Engineer: The target is a DUF4258 domain-containing protein from Puniceispirillum, and the starting binder is a nanobody.

Target sequence: MTKPTALTPARATKMVWKLAANDLTTWIQRVHFKEQLAKRNLIVADVRYLLKFGYVYDDAEKSSQDGFWKYKVEGKTPNSHNRSLVVVIVPDFDTKMIKFITIFWKDEYPMRNPSGMLE

Starting nanobody, numbered straight along the chain: QVQLVESGGGLVQAGDSLRLSCAASGRTFKSLPVGWFRQALGKEREFVAVINPIVPTEYYTDSVKGRFTISRDNAKNTVYLQMNSLKPEDTAVYYCARDRDGDGPDLVNSGGVQYWGQGTQVTVSS

The two are predicted to dock like this:
Amino acid sequence: MTKPTALTPARATKMVWKLAANDLTTWIQRVHFKEQLAKRNLIVADVRYLLKFGYVYDDAEKSSQDGFWKYKVEGKTPNSHNRSLVVVIVPDFDTKMIKFITIFWKDEYPMRNPSGMLE
Amino acid sequence: QVQLVESGGGLVQAGDSLRLSCAASGRTFKSLPVGWFRQALGKEREFVAVINPIVPTEYYTDSVKGRFTISRDNAKNTVYLQMNSLKPEDTAVYYCARDRDGDGPDLVNSGGVQYWGQGTQVTVSS
Repeated sequence: MTKPTALTPARATKMVWKLAANDLTTWIQRVHFKEQLAKRNLIVADVRYLLKFGYVYDDAEKSSQDGFWKYKVEGKTPNSHNRSLVVVIVPDFDTKMIKFITIFWKDEYPMRNPSGMLE
Repeated sequence: QVQLVESGGGLVQAGDSLRLSCAASGRTFKSLPVGWFRQALGKEREFVAVINPIVPTEYYTDSVKGRFTISRDNAKNTVYLQMNSLKPEDTAVYYCARDRDGDGPDLVNSGGVQYWGQGTQVTVSS
């Protein structure tokens, strides 16, 4: 049996909406993610909205965990003051879990050294 | 090229109920979130509520939670805002808006390529 392949952006968007709408989905939030959220004066409600209404545009990237993929979910939230947010997640659709990697403003990425931003 | 037509506004008294409708043309109605915004005289346009196109997920601004209900009827390409227990503070022009390119319904009143309706006035007298 081959390992699961990445979802296309359109399919990933729909699957993330479904995962976020499920109240039993487990959120795994580690120290780095919480620091990035606090640094930008964002709260969990912003992330919850983003997963429920945001979009995946980019192709997935491999996670360090074999058989899993990172997705960038993007969009604006009611509290984002017209700035787009990007959250990087590793979802597990079978077990209903979402691991949160990092979060940043979309307008930060084009102006930053790539080696220091998404790794 | 998408047209959004709001209807159902009017003059009502505090405590009354009113239902707004947002009829959309175009096929993207079913694939994107649709939301309601409002703008009171002298204020910025503010987010009220949004509904996801494929899952039963709604989101409301705090000041309307428990009083307003957003819903959709995909067969009619229409989104509704049921407003109960209206207060004078709810007085505003109500706009529906469709998300474009994943920007999501937001609090921005201008700029970008967003699809807004013409608005419907809701006036709540005490």

Every structure here, and every call on how well a candidate binds, is computed from a model rather than measured. The first candidate is P53->L + D103->W, one mutation in CDR2 and one in CDR3. How does it do?

Analyst: Computed binding goes down, so the starting design stays the working design. P53 rests against the target's W17, while D103 only grazes Y57, G75, K76 and S84. With both replaced, the model settles on no reliable placement, so no new contacts can be read. Tryptophan also removes a negative charge close to K76, which may be part of the cost.

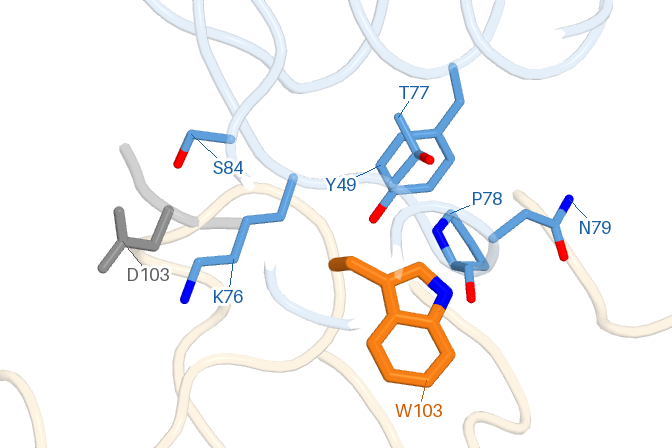
D103->W laid onto the earlier design's pose, with the old side chain gray, the new one orange and target residues including Y49, K76 and P78 blue. Each close-up shows one of several predicted models, with close polar atoms joined by dashes; only those that persist from model to model count as bonds in the text.

Engineer: Next is L32->F + P53->V, in CDR1 and CDR2.

Analyst: This candidate is predicted to bind worse, and neither mutation is kept. In the working design L32 lies against the target's Y55 and P53 against W17. The model can't place the variant with confidence. Both new side chains are still hydrophobic, so the old contacts don't explain the drop.

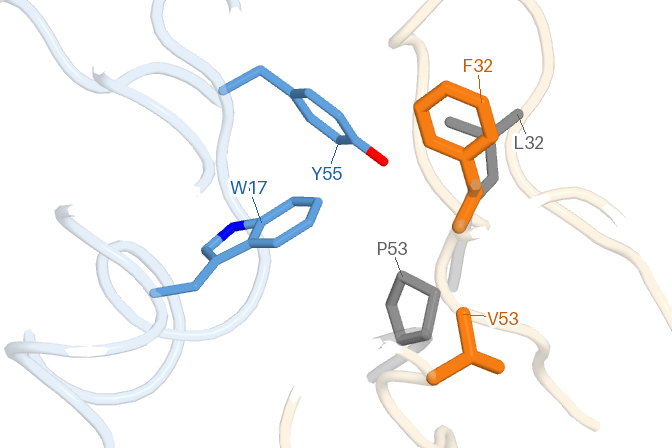
L32->F and P53->V near the target's W17 and Y55.

Engineer: What about I51->W + N52->S in CDR2, with V108->I in CDR3?

Analyst: It is less likely to bind, by the model, and the working design is unchanged. N52 is the busy residue of the three: it sits against W17 and F53, and its side chain hydrogen-bonds to the backbone of the target's K52. I51 only brushes F53, and V108 has no lasting contact. The variant's pose is uncertain, but serine is shorter than asparagine and may not do both of N52's jobs.

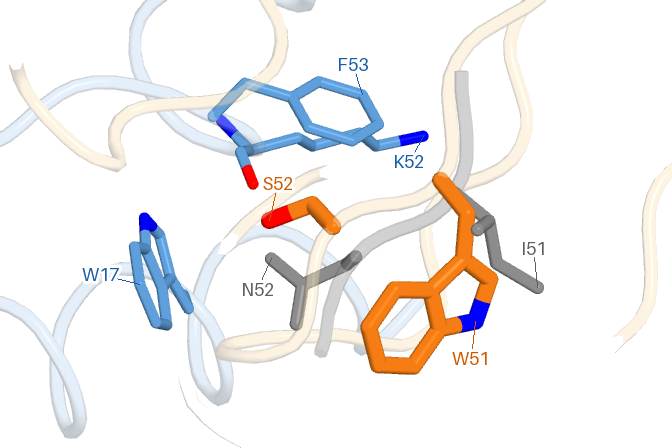
N52->S and I51->W laid onto the earlier design's pose, near the target's W17, K52 and F53.

Engineer: Now four together: T57->D + E58->T in CDR2 and D106->N + G111->E in CDR3.

Analyst: Predicted binding improves, and all four mutations carry forward. T57 touched K52 and F53; D57 touches A21 and K52 and forms a salt bridge with K52. E111 gains a hydrogen bond to the target's N82, where G111 had no steady contact. Position 58 grazes F53 before and after. There is a loss too: D106 had a salt bridge with K76, and N106 makes only light contact with Y49, K76 and T77. The new pairing of opposite charges at K52 probably helps, though the mutations weren't separated.

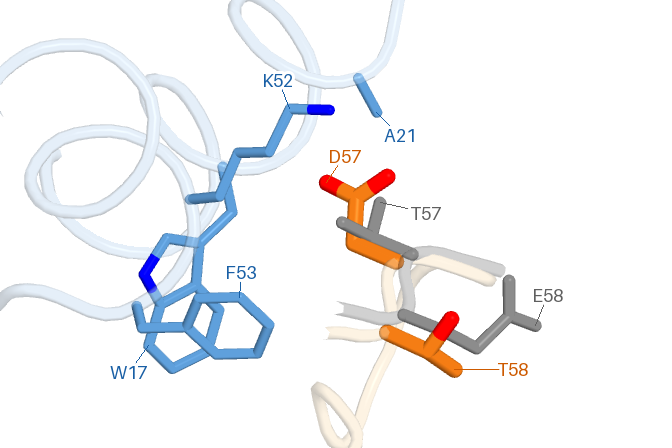
T57->D and E58->T near the target's W17, A21, K52 and F53.

Engineer: On that design, try I54->L in CDR2 with P105->T + V108->L in CDR3.

Analyst: This one is predicted to boost binding by a large margin, and all three mutations are kept. L54 covers the same target residues as I54 did: K14, W17 and K18. The visible gains are in CDR3. P105 only skimmed Y49, whereas T105 meets F53, G75 and K76 and its side chain hydrogen-bonds to the backbone of K76. L108 now lies against Y49, T77 and P78, where V108 lightly touched K76. L32 loses its contact with Y55. The added hydrophobic surface at 108 is a likely contributor, but its share is unknown.

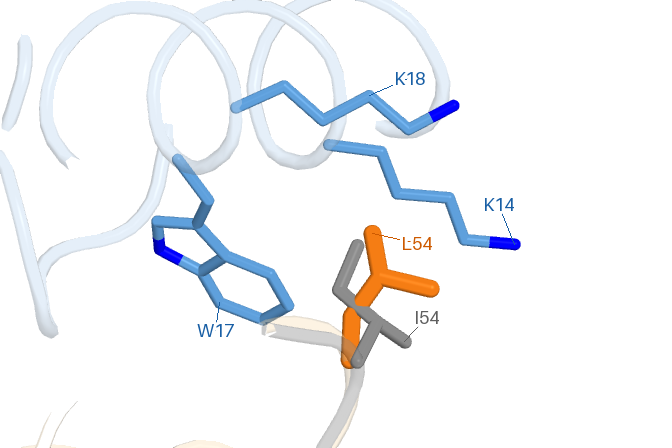
I54->L near the target's K14, W17 and K18.

Engineer: Then P33->L in CDR1 and L108->I in CDR3.

Analyst: Computed binding goes up again, and both mutations join the working design. P33 just brushed Y55; L33 sits firmly against F53 and Y55. I108 keeps L108's contacts with Y49, T77 and P78 and adds K76. Elsewhere V50 gains Y49, D57 gains F53 and D99 gains Y55, while T105 loses its packing against K76. Leucine probably suits this spot because it offers more hydrophobic surface to the two aromatic rings.

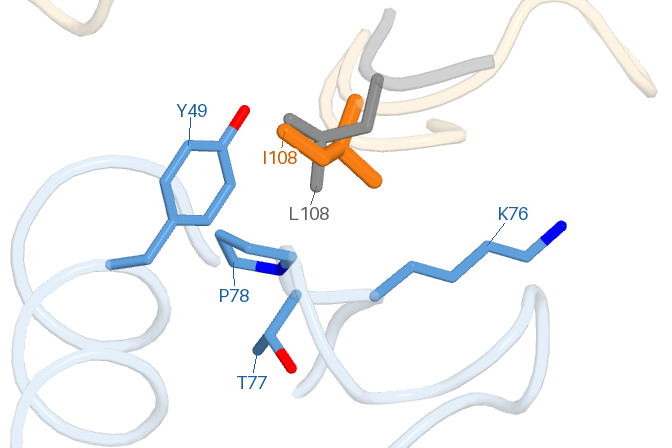
L108->I near the target's Y49, K76, T77 and P78.

Engineer: How does S31->T + D57->H + T58->I + N106->D fare?

Analyst: It is predicted to bind far worse, so none of it is kept. S31 and T58 make only slight contact, with W17 and F53 respectively, but the other two do much more. D57 holds the salt bridge with K52 and touches A21 and F53. N106 hydrogen-bonds to Y49 through its own backbone and to the backbones of F53 and K76 through its side chain, and it rests on G75. The variant has no dependable pose. Giving up the acid that faces K52 is a plausible cost.

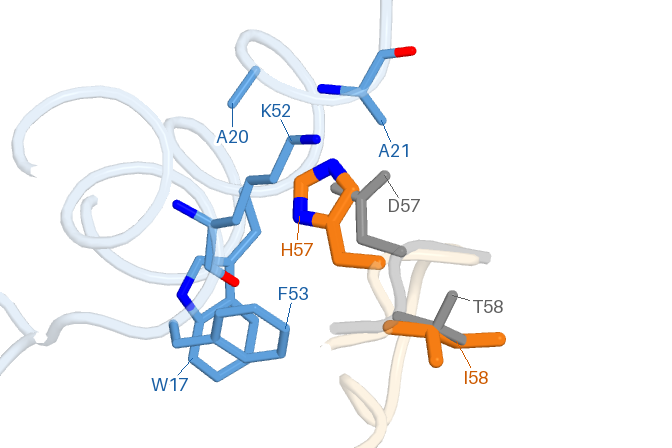
D57->H and T58->I near the target's W17, A20, A21, K52 and F53.

Engineer: And V50->G + Y59->L, both in CDR2?

Analyst: The model makes this candidate much less likely to bind, and the working design stands. V50 lies against the target's Y49 and F53; Y59 covers the same two residues plus P78. The new arrangement can't be trusted in detail. Glycine has no side chain to cover anything and leucine lacks tyrosine's ring, so this hydrophobic patch is probably left thinner.

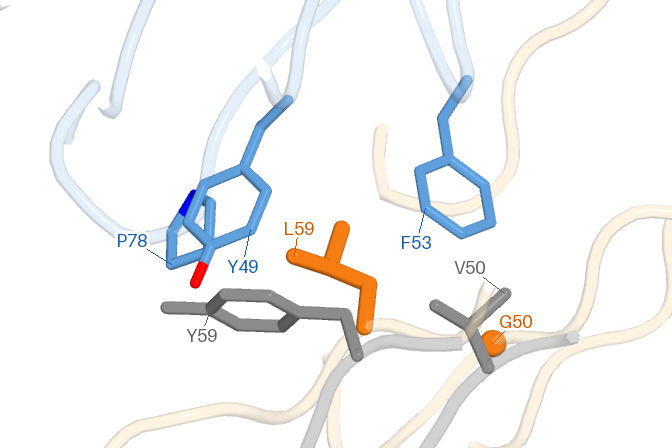
Y59->L and V50->G near the target's Y49, F53 and P78.

Engineer: Next, S31->W + L54->E + D57->Q + N106->Q.

Analyst: Computed binding drops sharply, and all four are discarded. The candidate disturbs L54 on K14, W17 and K18, D57 at K52, and N106 with its hydrogen bonds to Y49, F53 and K76. S31 has little to lose, as it only skims W17. No clear pose emerges. One likely problem is a charged glutamate where a greasy leucine had met W17.

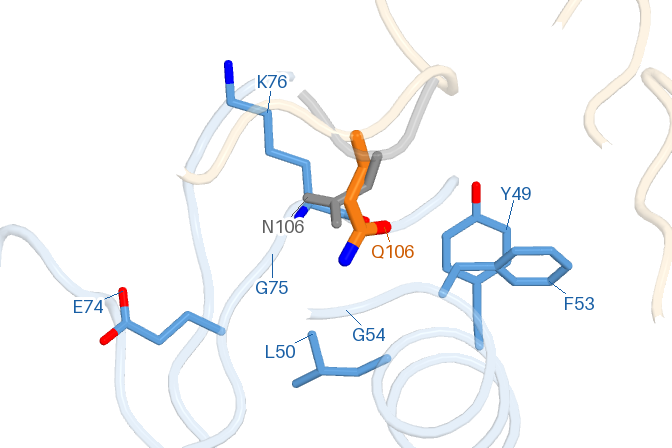
N106->Q near target residues including Y49, F53, G75 and K76.

Engineer: What does L54->T + D57->E + Y59->I + N106->L do?

Analyst: It is predicted to diminish binding heavily, and the working design is unchanged. Here the new contacts can be read. T54 loses K14, E57 keeps the salt bridge with K52 but loses A21, and I59 loses P78. L106 has no steady contact at all, probably because its side chain can't hydrogen-bond as asparagine's does. V50 also loses Y49, D99 loses its packing on Y55, and E111 loses its hydrogen bond to N82. D103 gains a backbone hydrogen bond to Y57, which evidently doesn't make up for the rest.

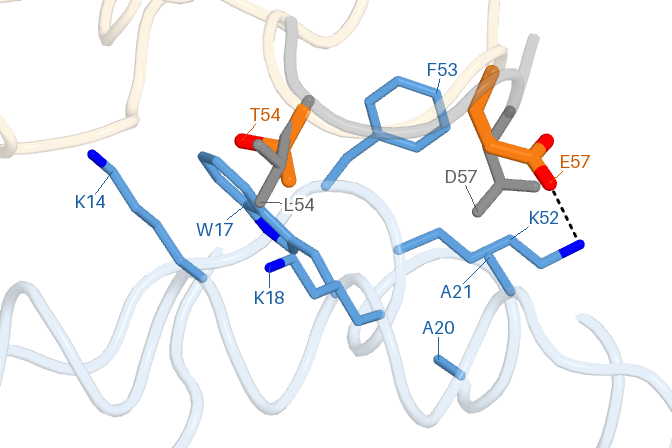
D57->E and L54->T near target residues including K14, W17, A21 and K52.

Engineer: Now L33->R + L54->F + D57->K + D103->N.

Analyst: By the model this is far less likely to bind, and nothing carries over. L33 had covered F53 and Y55, L54 had covered K14, W17 and K18, and D57 had paired with K52; D103 only grazed Y57. The variant's placement is unsettled. The simplest suspect is K57, which swaps an attraction to the target's K52 for a repulsion between like charges.

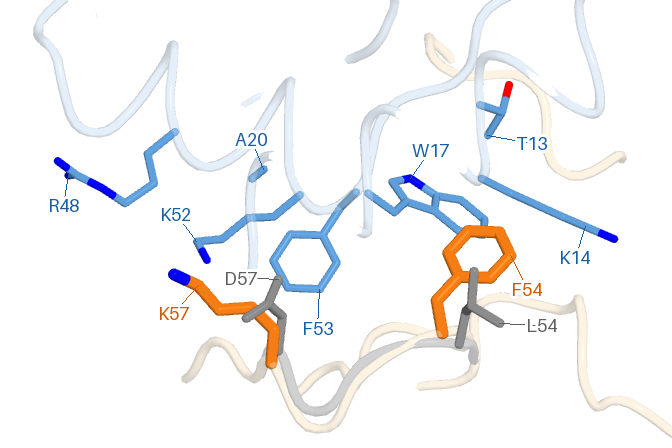
D57->K and L54->F laid onto the earlier design's pose, near target residues including K14, W17, K52 and F53.

Engineer: N52->I in CDR2, with D99->V + G104->I + N106->Q in CDR3?

Analyst: Predicted binding falls a long way, so the working design stays. N52 and N106 both hydrogen-bond to target backbone through their side chains, D99 hydrogen-bonds to Y55 and lies against it, and G104 bonds to Y57 through its backbone. The model finds no convincing pose for the variant. Isoleucine and valine side chains can't hydrogen-bond, so the bonds from N52 and D99 have no replacement, which likely hurts.

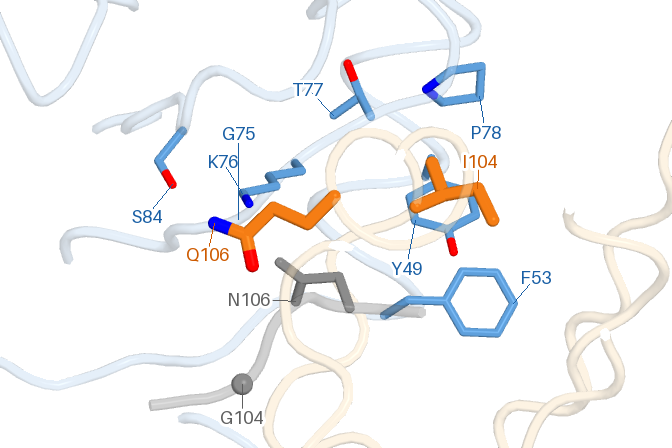
N106->Q and G104->I laid onto the earlier design's pose, near target residues including Y49, F53, K76 and P78.

Engineer: Then N52->K + L54->S + L107->Y.

Analyst: It is predicted to bind much worse, and all three are dropped. N52 serves W17, F53 and the backbone of K52, L54 covers K14, W17 and K18, and L107 merely brushes Y49. The resulting pose is unreliable. Serine is small and polar, so it probably covers W17 poorly in leucine's place.

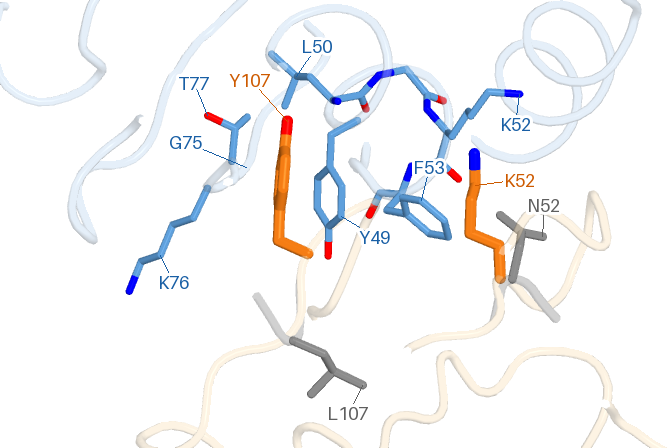
N52->K and L107->Y laid onto the earlier design's pose, near target residues including Y49, K52, F53 and K76.

Engineer: And L33->S + L54->P?

Analyst: Computed binding is far lower, and the working design is unaffected. Both mutations replace leucines that cover the target, L33 at F53 and Y55 and L54 at K14, W17 and K18. No trustworthy arrangement comes out. Serine at 33 likely gives up hydrophobic cover over the two rings.

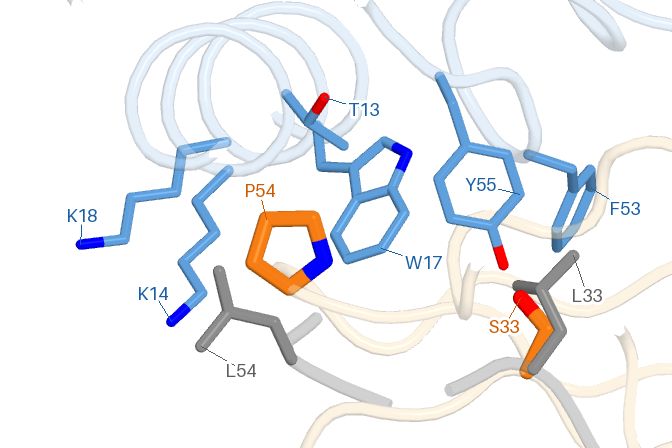
L54->P and L33->S laid onto the earlier design's pose, near target residues including K14, W17, F53 and Y55.

Engineer: Try L33->H + L54->V + D57->S + E111->S.

Analyst: This candidate is predicted to bind worse, though the drop isn't among the large ones, and it is rejected. H33 actually gains contact with W17 and a side-chain hydrogen bond to the backbone of F53, and V54 touches all that L54 did. N106 also picks up Y49 and F53. The losses are at the other two positions: S57 keeps only K52, without the salt bridge, and S111 has just a light touch on K76 and N82. Losing two acids that had target partners is the likelier explanation.

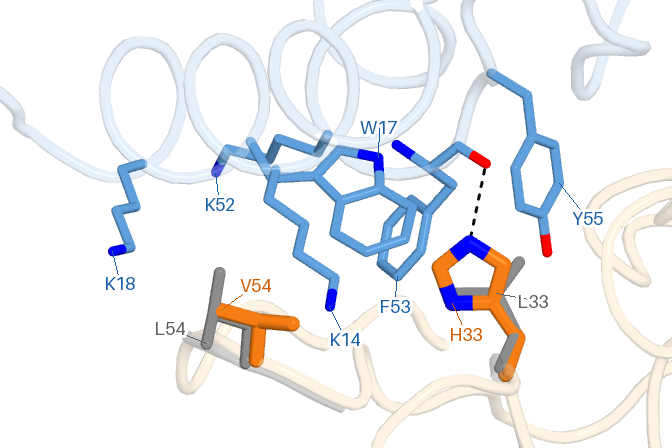
L33->H and L54->V near target residues including K14, W17, F53 and Y55.

Engineer: L33->F + V55->I + N106->T?

Analyst: It is much less likely to bind, by the model, and the working design holds. F33 keeps F53 and Y55 and adds W17, so the loss doesn't show at that residue. I55 loses A21. T106 keeps a hydrogen bond to the backbone of K76 but loses those to Y49 and F53. V50 also lets go of Y49, N52 of F53 and D57 of A21. The bulkier ring at 33 may crowd its neighbors, but the contacts can't prove it.

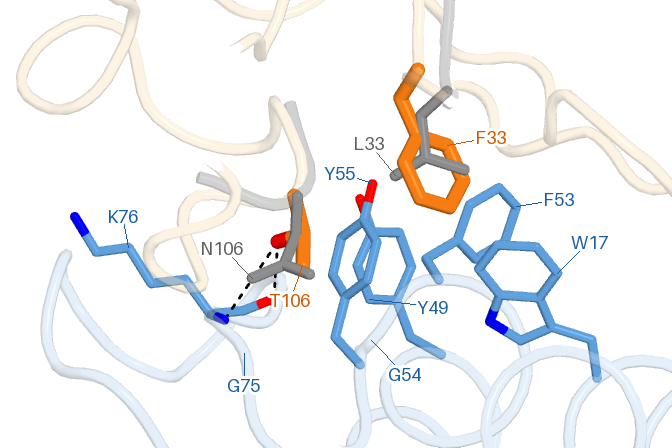
N106->T and L33->F near target residues including W17, Y49, F53 and K76.

Engineer: Last, S31->R + V50->I + P53->L + I108->F.

Analyst: Predicted binding goes down steeply, and none of these is kept. R31 finds no steady partner, I50 loses Y49, L53 loses W17, and F108 keeps T77 and P78 but loses Y49 and K76. E111 no longer rests on N82. L32 and L33 gain W17 and N109 gains K76, without rescuing the candidate. Phenylalanine may simply be too large for the space isoleucine fills at 108.

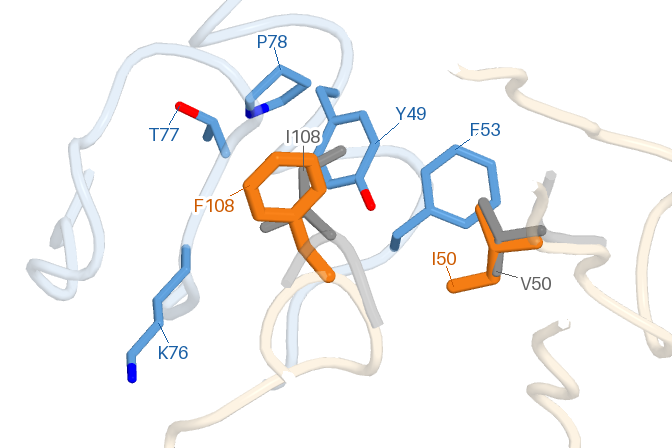
I108->F and V50->I near the target's Y49, F53, K76, T77 and P78.

Engineer: So which design finishes best, and what does this target want from a binder?

Analyst: The best is the design completed by P33->L + L108->I, predicted to bind far better than the start.

Final design: QVQLVESGGGLVQAGDSLRLSCAASGRTFKSLLVGWFRQALGKEREFVAVINPLVPDTYYTDSVKGRFTISRDNAKNTVYLQMNSLKPEDTAVYYCARDRDGDGTNLINSEGVQYWGQGTQVTVSS

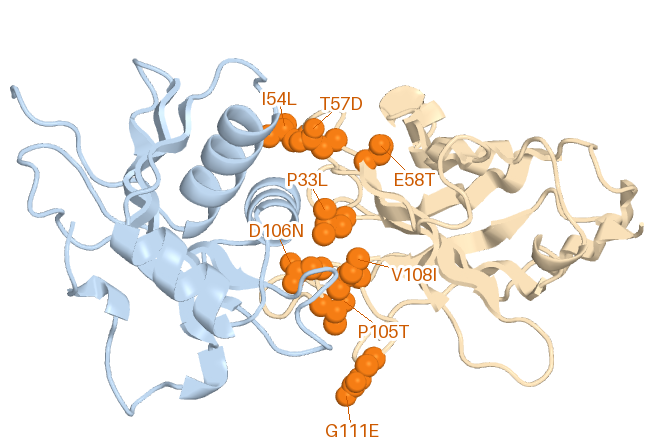
The whole final complex, with the target pale blue, the binder pale orange and the side chains that differ from the start shown as orange spheres.

Mutations always came in groups, so these lessons are what the predictions favor, not proof for any single residue.

The target offers aromatic rings edged by lysines. The predictions favor hydrophobic side chains over the rings: leucine at 33 for F53 and Y55, leucine at 54 for W17, valine at 50 and tyrosine at 59 for Y49 and F53, and proline at 53 for W17. Isoleucine at 108 suits Y49, T77 and P78 in the final design, although the same residue was in a losing group on the starting design.

Polar residues are wanted where they have a definite partner. Aspartate at 57 meets K52, and every replacement tried there sits in a losing candidate, even glutamate, which keeps the salt bridge. Asparagines at 52 and 106 reach target backbone, aspartate at 99 bonds to Y55, and glutamate at 111 bonds to N82. Threonine at 105 arrived with the largest gain and wasn't varied again.

What to avoid, on this evidence, is positive charge at 57, polar or charged side chains at 54, and extra bulk at 33 or 108. More contacts at one residue are no guarantee either: histidine and phenylalanine at 33 both touched more of the target, in candidates predicted to bind worse.